# Redesigning a helical minibinder against a bacterial hemerythrin domain-containing protein

The starting design was a 68-residue minibinder whose two helices lay against a helical face of its target, a bacterial hemerythrin domain-containing protein. Nothing was measured: all structures and outcomes described here came from computational prediction.

Target sequence: MNAIELLTSDHEKVAKIFEKLGSTTERSAKTREELFTKLKQELDTHTHLEETIFYPALKENKLTHDMVLEAYEEHHVAKFLLNELEDMEKNREEWKAKLTVLQEAIEHHVEEEEGDLFVKTRKVLDKATLDSLGEQMQDEKLRYTAALPKQPVLS

Starting binder sequence: SSSSSRERELQLRAAERLLERAQRRLEELERYIAQRGGVDERAQRERRALQRLVAHIERMIERIRRRQ

On the binder's first helix, Gln11 rested against target Ala97 and Thr100, and Leu18 met a hydrophobic patch formed by target Val77, Phe80 and Leu81. On the second, Leu53 touched target Glu73 and Val77, and Met60 touched target Glu104 and Ala105. Around these contacts, binder arginines formed salt bridges with the target's many acidic side chains.

Each trial altered the best design so far, called the incumbent. Residues belong to the binder unless identified as the target's.

Trial 1. For Arg6Glu + Gln11Glu + Leu18Ile, predicted binding fell sharply. The variant could not be placed reliably on the target. Arg6 had formed a salt bridge with target Glu93, so reversing its charge may have caused repulsion. However, the other changes put an acid beside target Ala97 and reshaped the side chain at the hydrophobic patch, and either could have contributed.

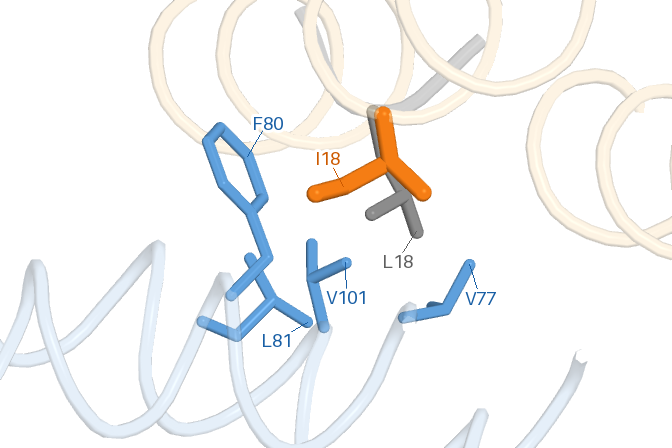
Leu18Ile laid onto the earlier pose near target Val77, Phe80 and Leu81, with the old side chain gray, the new one orange and target residues blue. These views use one predicted model apiece and draw its polar contacts as dashes; a bond that most other predictions lack is treated as absent in the text.

Trial 2. The outcome of Leu10Glu was a predicted gain in binding. Leucine had rested against target Glu93, whereas glutamate lay against target Glu94, and elsewhere Arg45 gained a hydrogen bond to target His65. Neighboring like charges are usually unfavorable, so the local contacts did not explain the gain. This variant became the incumbent.

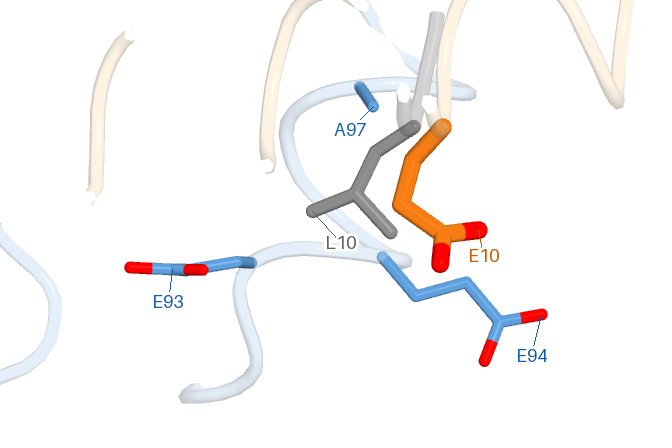
Leu10Glu beside target Glu93, Glu94 and Ala97.

Trial 3. The Ser3Asp + Leu18Phe + Arg63Lys variant was predicted to bind far worse. No dependable binding arrangement emerged. Ser3 had made no lasting contact, and lysine retained the charge with which Arg63 had paired with target Glu104. Crowding of the hydrophobic patch by phenylalanine was therefore a plausible cause, though it was not isolated.

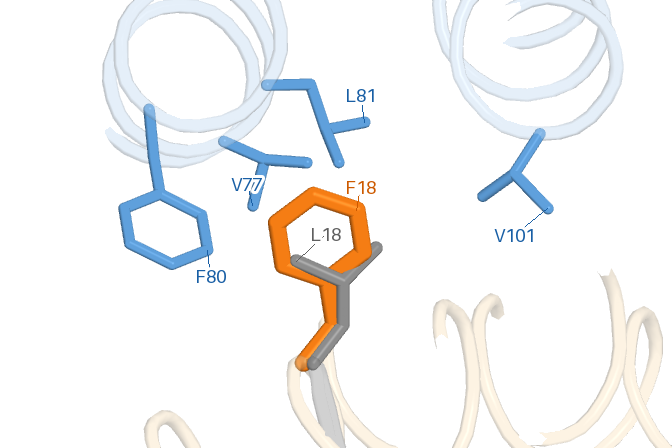
Leu18Phe laid onto the earlier pose near target Val77, Phe80, Leu81 and Val101.

Trial 4. The verdict on Arg21Gln was better predicted binding. Both side chains lay against target Phe80, so glutamine kept that contact while shedding length and charge. A compact, neutral residue may have suited the edge of the hydrophobic patch better. Gln21 joined Glu10 in the incumbent.

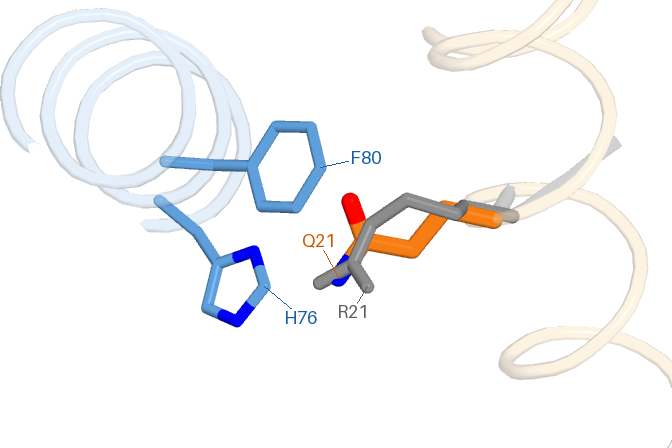
Arg21Gln beside target His76 and Phe80.

Trial 5. With Glu7Met, the binder was predicted to grip the target about as well as before. Glutamate had only grazed target Ala97 and Thr100, while methionine settled against target Glu93 and Ala97. Meanwhile, Met60 lost its contact with target Glu104, perhaps offsetting any benefit. The change was not kept.

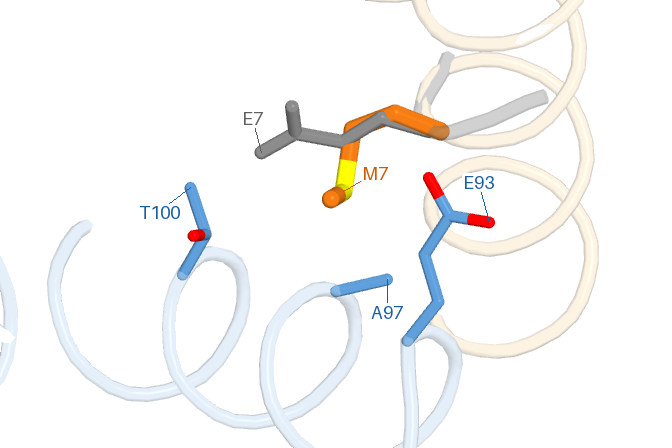
Glu7Met beside target Glu93, Ala97 and Thr100.

Trial 6. For Ser3His + Arg25Tyr + Ile64Asn, computed binding dropped steeply. The model found no convincing placement. Arg25 had made a salt bridge to target Glu73 and a hydrogen bond to target His76, and tyrosine could not replace the charge pairing. Asparagine also introduced a polar group where Ile64 had brushed target Val101. Either might have mattered.

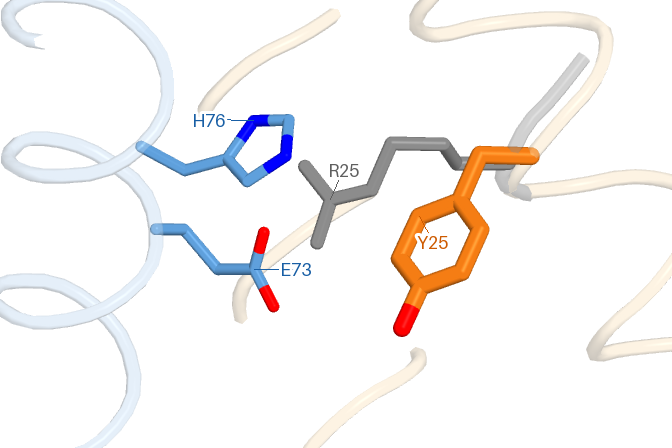
Arg25Tyr laid onto the earlier pose near target Glu73 and His76.

Trial 7. The outcome of Ser3Ala + Glu10Ile + Met60Lys was a large loss of predicted binding. The binder's position became uncertain. Met60 had lain against target Glu104 and Ala105, and although lysine might pair with the acid, partly burying its charge could be costly. The previously favorable Glu10 was removed too, so the cause remained ambiguous.

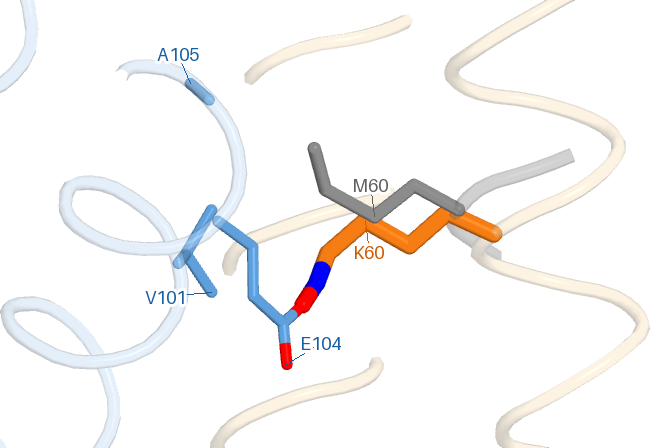
Met60Lys beside target Val101, Glu104 and Ala105.

Trial 8. The Glu10Gln + Glu46Gly + Ala49Leu + Leu50Asn variant bound far worse in the model. It had no reliable pose. In the incumbent, Ala49 touched target Leu69, and Leu50 touched target Glu73. Removing Glu46 eliminated a like charge near that same acid, but glycine tends to destabilize helices, and the neighboring changes may have spoiled a close fit.

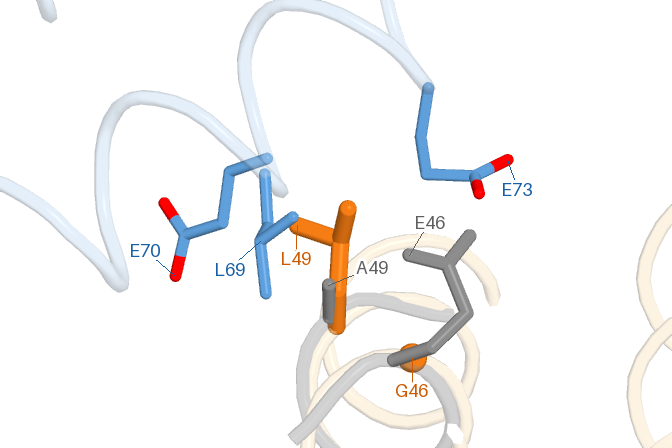
Ala49Leu + Glu46Gly laid onto the earlier pose near target Leu69, Glu70 and Glu73.

Trial 9. The verdict on Ala15Met + Ala49Arg + Leu50Asn was much weaker predicted binding. Met15 reached target Leu81 and Val101, but the binder shifted. Position 49 gave up target Leu69, Asn50 made no lasting contact, and Arg25 lost its salt bridge to target Glu73. Leu18 also left target Leu81. Replacing small alanines with long side chains may have pushed the helices out of place.

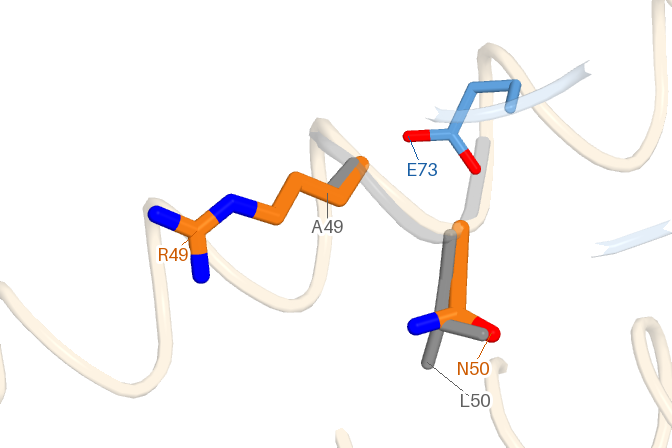
Ala49Arg + Leu50Asn near target Glu73, with the old binder laid onto the new pose.

Trial 10. With Ala15Met + Glu46Gln + Ala49Glu + Arg67Lys, the modelled grip was far weaker. No trustworthy complex was obtained. In the incumbent's pose, Glu49 would have brought bulk and negative charge near target Asp66, Glu70 and Glu73. That was one possible cause, alongside enlarging Ala15 and altering the salt bridge from Arg67 to target Glu104.

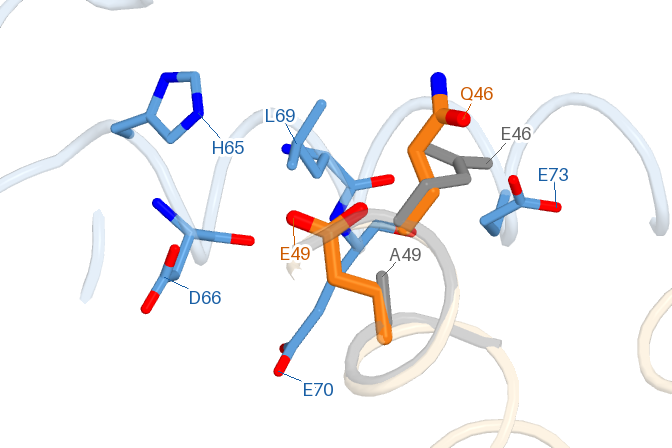
Ala49Glu + Glu46Gln laid onto the earlier pose near target Asp66, Leu69, Glu70 and Glu73.

Trial 11. For Glu10Lys + Ala14Leu + Arg45Gln, predicted binding declined greatly. The binder adopted a different pose. Ala14 had fitted against target Lys98 and Val101, whereas leucine met target Ala97. Gln45 lacked the former salt bridge to target Asp66, and Lys10 only skimmed target Glu93. Added bulk and a lost charge pair could both have encouraged the move.

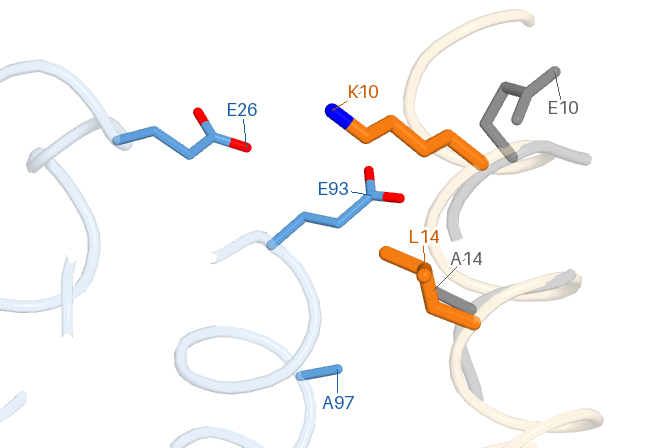
Ala14Leu + Glu10Lys with target Glu26, Glu93 and Ala97, the old binder laid onto the new pose.

Trial 12. The outcome of Glu10Asp + Leu18Tyr + Arg25Ala was a loss of computed binding. Tyr18 kept target Val77 and Leu81 but exchanged target Phe80 for Ala105. Ala25 lost arginine's bonds to target Glu73 and His76, and Asp10 sat near the like charges of target Glu93 and Glu94. Each change thus offered a possible explanation.

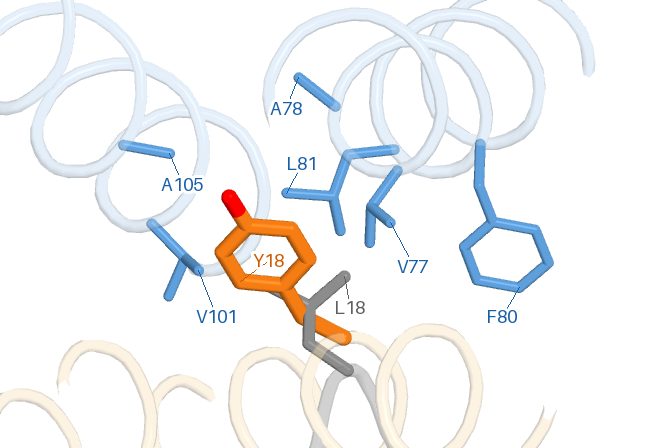
Leu18Tyr among target Val77, Phe80, Leu81 and Ala105.

Trial 13. The Gln11Tyr variant was predicted to bind far worse. Glutamine had nestled against target Ala97, Thr100 and Val101, and this single replacement left the binder without a credible pose. The likeliest inference was that a large, rigid ring did not fit so close to the target helix.

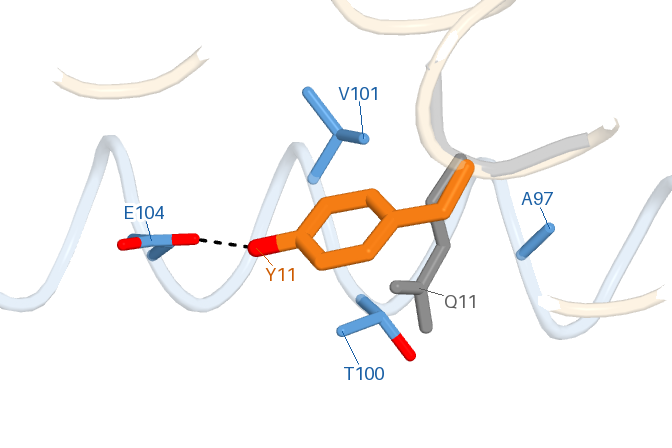
Gln11Tyr beside target Ala97, Thr100, Val101 and Glu104.

Trial 14. The verdict on Glu10Val + Gln21His + Glu46Leu was weaker predicted binding. Val10 touched target Glu94 and Ala97, His21 stayed on target Phe80, and Leu46 replaced a like charge beside target Glu73 with a packing contact. These contacts did not explain the decline, although both changes accepted earlier had been overwritten.

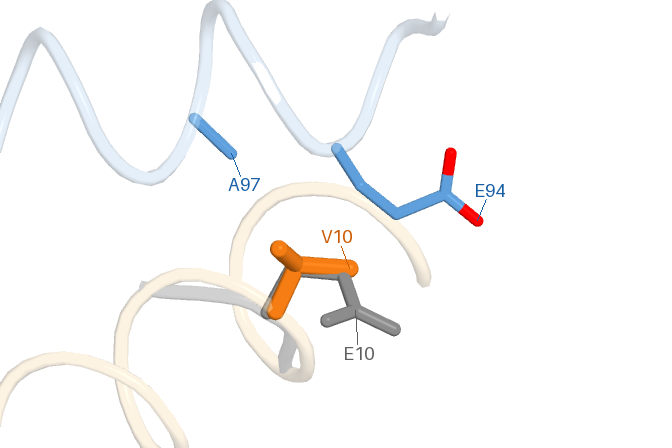
Glu10Val beside target Glu94 and Ala97.

Trial 15. With Glu7Met + Ala22Met + Arg24Leu, the binder was predicted to grip better. Met7 lay against target Glu93, Lys96 and Ala97. Met22 reached target His76 and Val77, where alanine had made no lasting contact, while position 24 stayed out of the interface. Because Glu7Met alone had made little difference, Met22 was a plausible contributor, but its effect was not isolated. All three changes entered the incumbent.

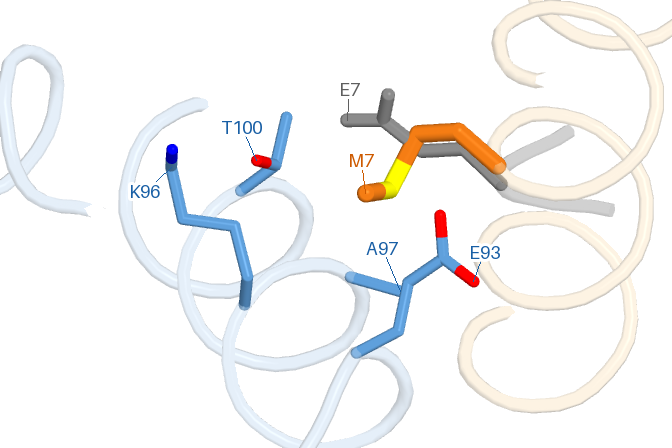
Glu7Met beside target Glu93, Lys96, Ala97 and Thr100.

Trial 16. For Arg17Glu + Arg42Glu + Leu53Val + His56Phe, predicted binding rose. Arg17 had paired with target Glu84 while lying near the like charge of target Lys98. Glu17 reversed that arrangement, pairing with the lysine and lying near the acid. Glu42 gained a hydrogen bond to target His65, and Val53 kept target Glu73 but released target Val77. Phe56 retained target His108 and added target Ala105. All four changes were carried forward, and the credit belonged to the set.

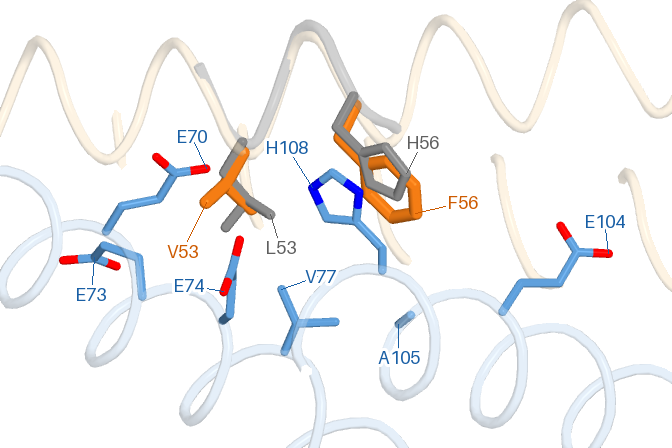
Leu53Val + His56Phe near target Glu73, Val77, Ala105 and His108.

Trial 17. The outcome of Ala49Arg + Phe56Glu + Arg67His was a large predicted loss of binding. The binder shifted, taking position 49 from target Leu69 and Glu70 to target His76. Glu56 lost the ring's contacts and lay near the like charge of target Glu74, while His67 lacked the salt bridge to target Glu104. Crowding, repulsion and lost anchoring may all have contributed, and the incumbent stood.

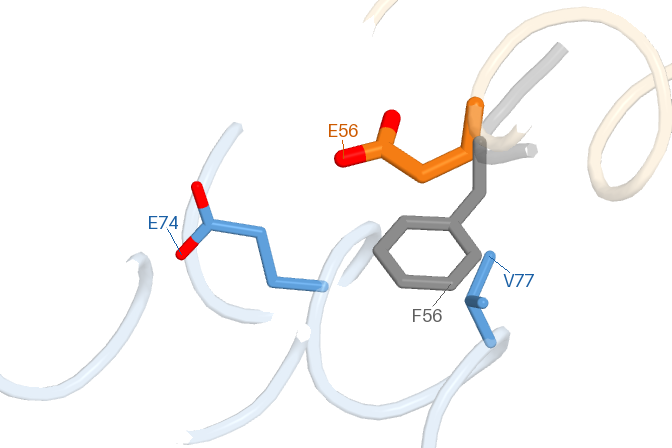
Phe56Glu near target Glu74 and Val77, with the old binder laid onto the new pose.

The best design was therefore that of trial 16, which was predicted to bind far better than the start and had a confidently modelled interface. It carried Glu7Met + Leu10Glu + Arg17Glu + Arg21Gln + Ala22Met + Arg24Leu + Arg42Glu + Leu53Val + His56Phe.

Final binder sequence: SSSSSRMREEQLRAAEELLEQMQLRLEELERYIAQRGGVDEEAQRERRALQRVVAFIERMIERIRRRQ

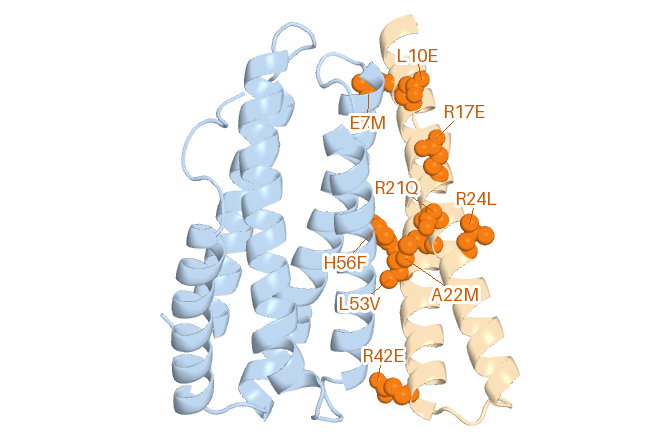
The final complex, with the target pale blue, the binder pale orange and side chains that differ from the start as orange spheres.

Against this target, the predictions favored a nonpolar center bordered by charge pairs. In the best design, Leu18 and Met22 covered the patch around target Val77, Phe56 and Met60 covered the stretch from target Val101 to His108, and Met7 lay on target Ala97. Arginines at 25, 45, 52, 63 and 67 paired with target acids, and Glu17 paired with target Lys98. Single changes gave the clearest preferences: glutamate over leucine at 10, glutamine over arginine at 21, and glutamine over tyrosine at 11.

The predictions disfavored variants that enlarged the alanines at 14, 15 or 49, replaced Leu18 or Arg25, or put asparagine at 50, glutamate at 56 or lysine at 60, although these warnings all came from combined changes. Overall, they favored keeping side chains small where the helices already met and adding contacts only where the pose could be preserved.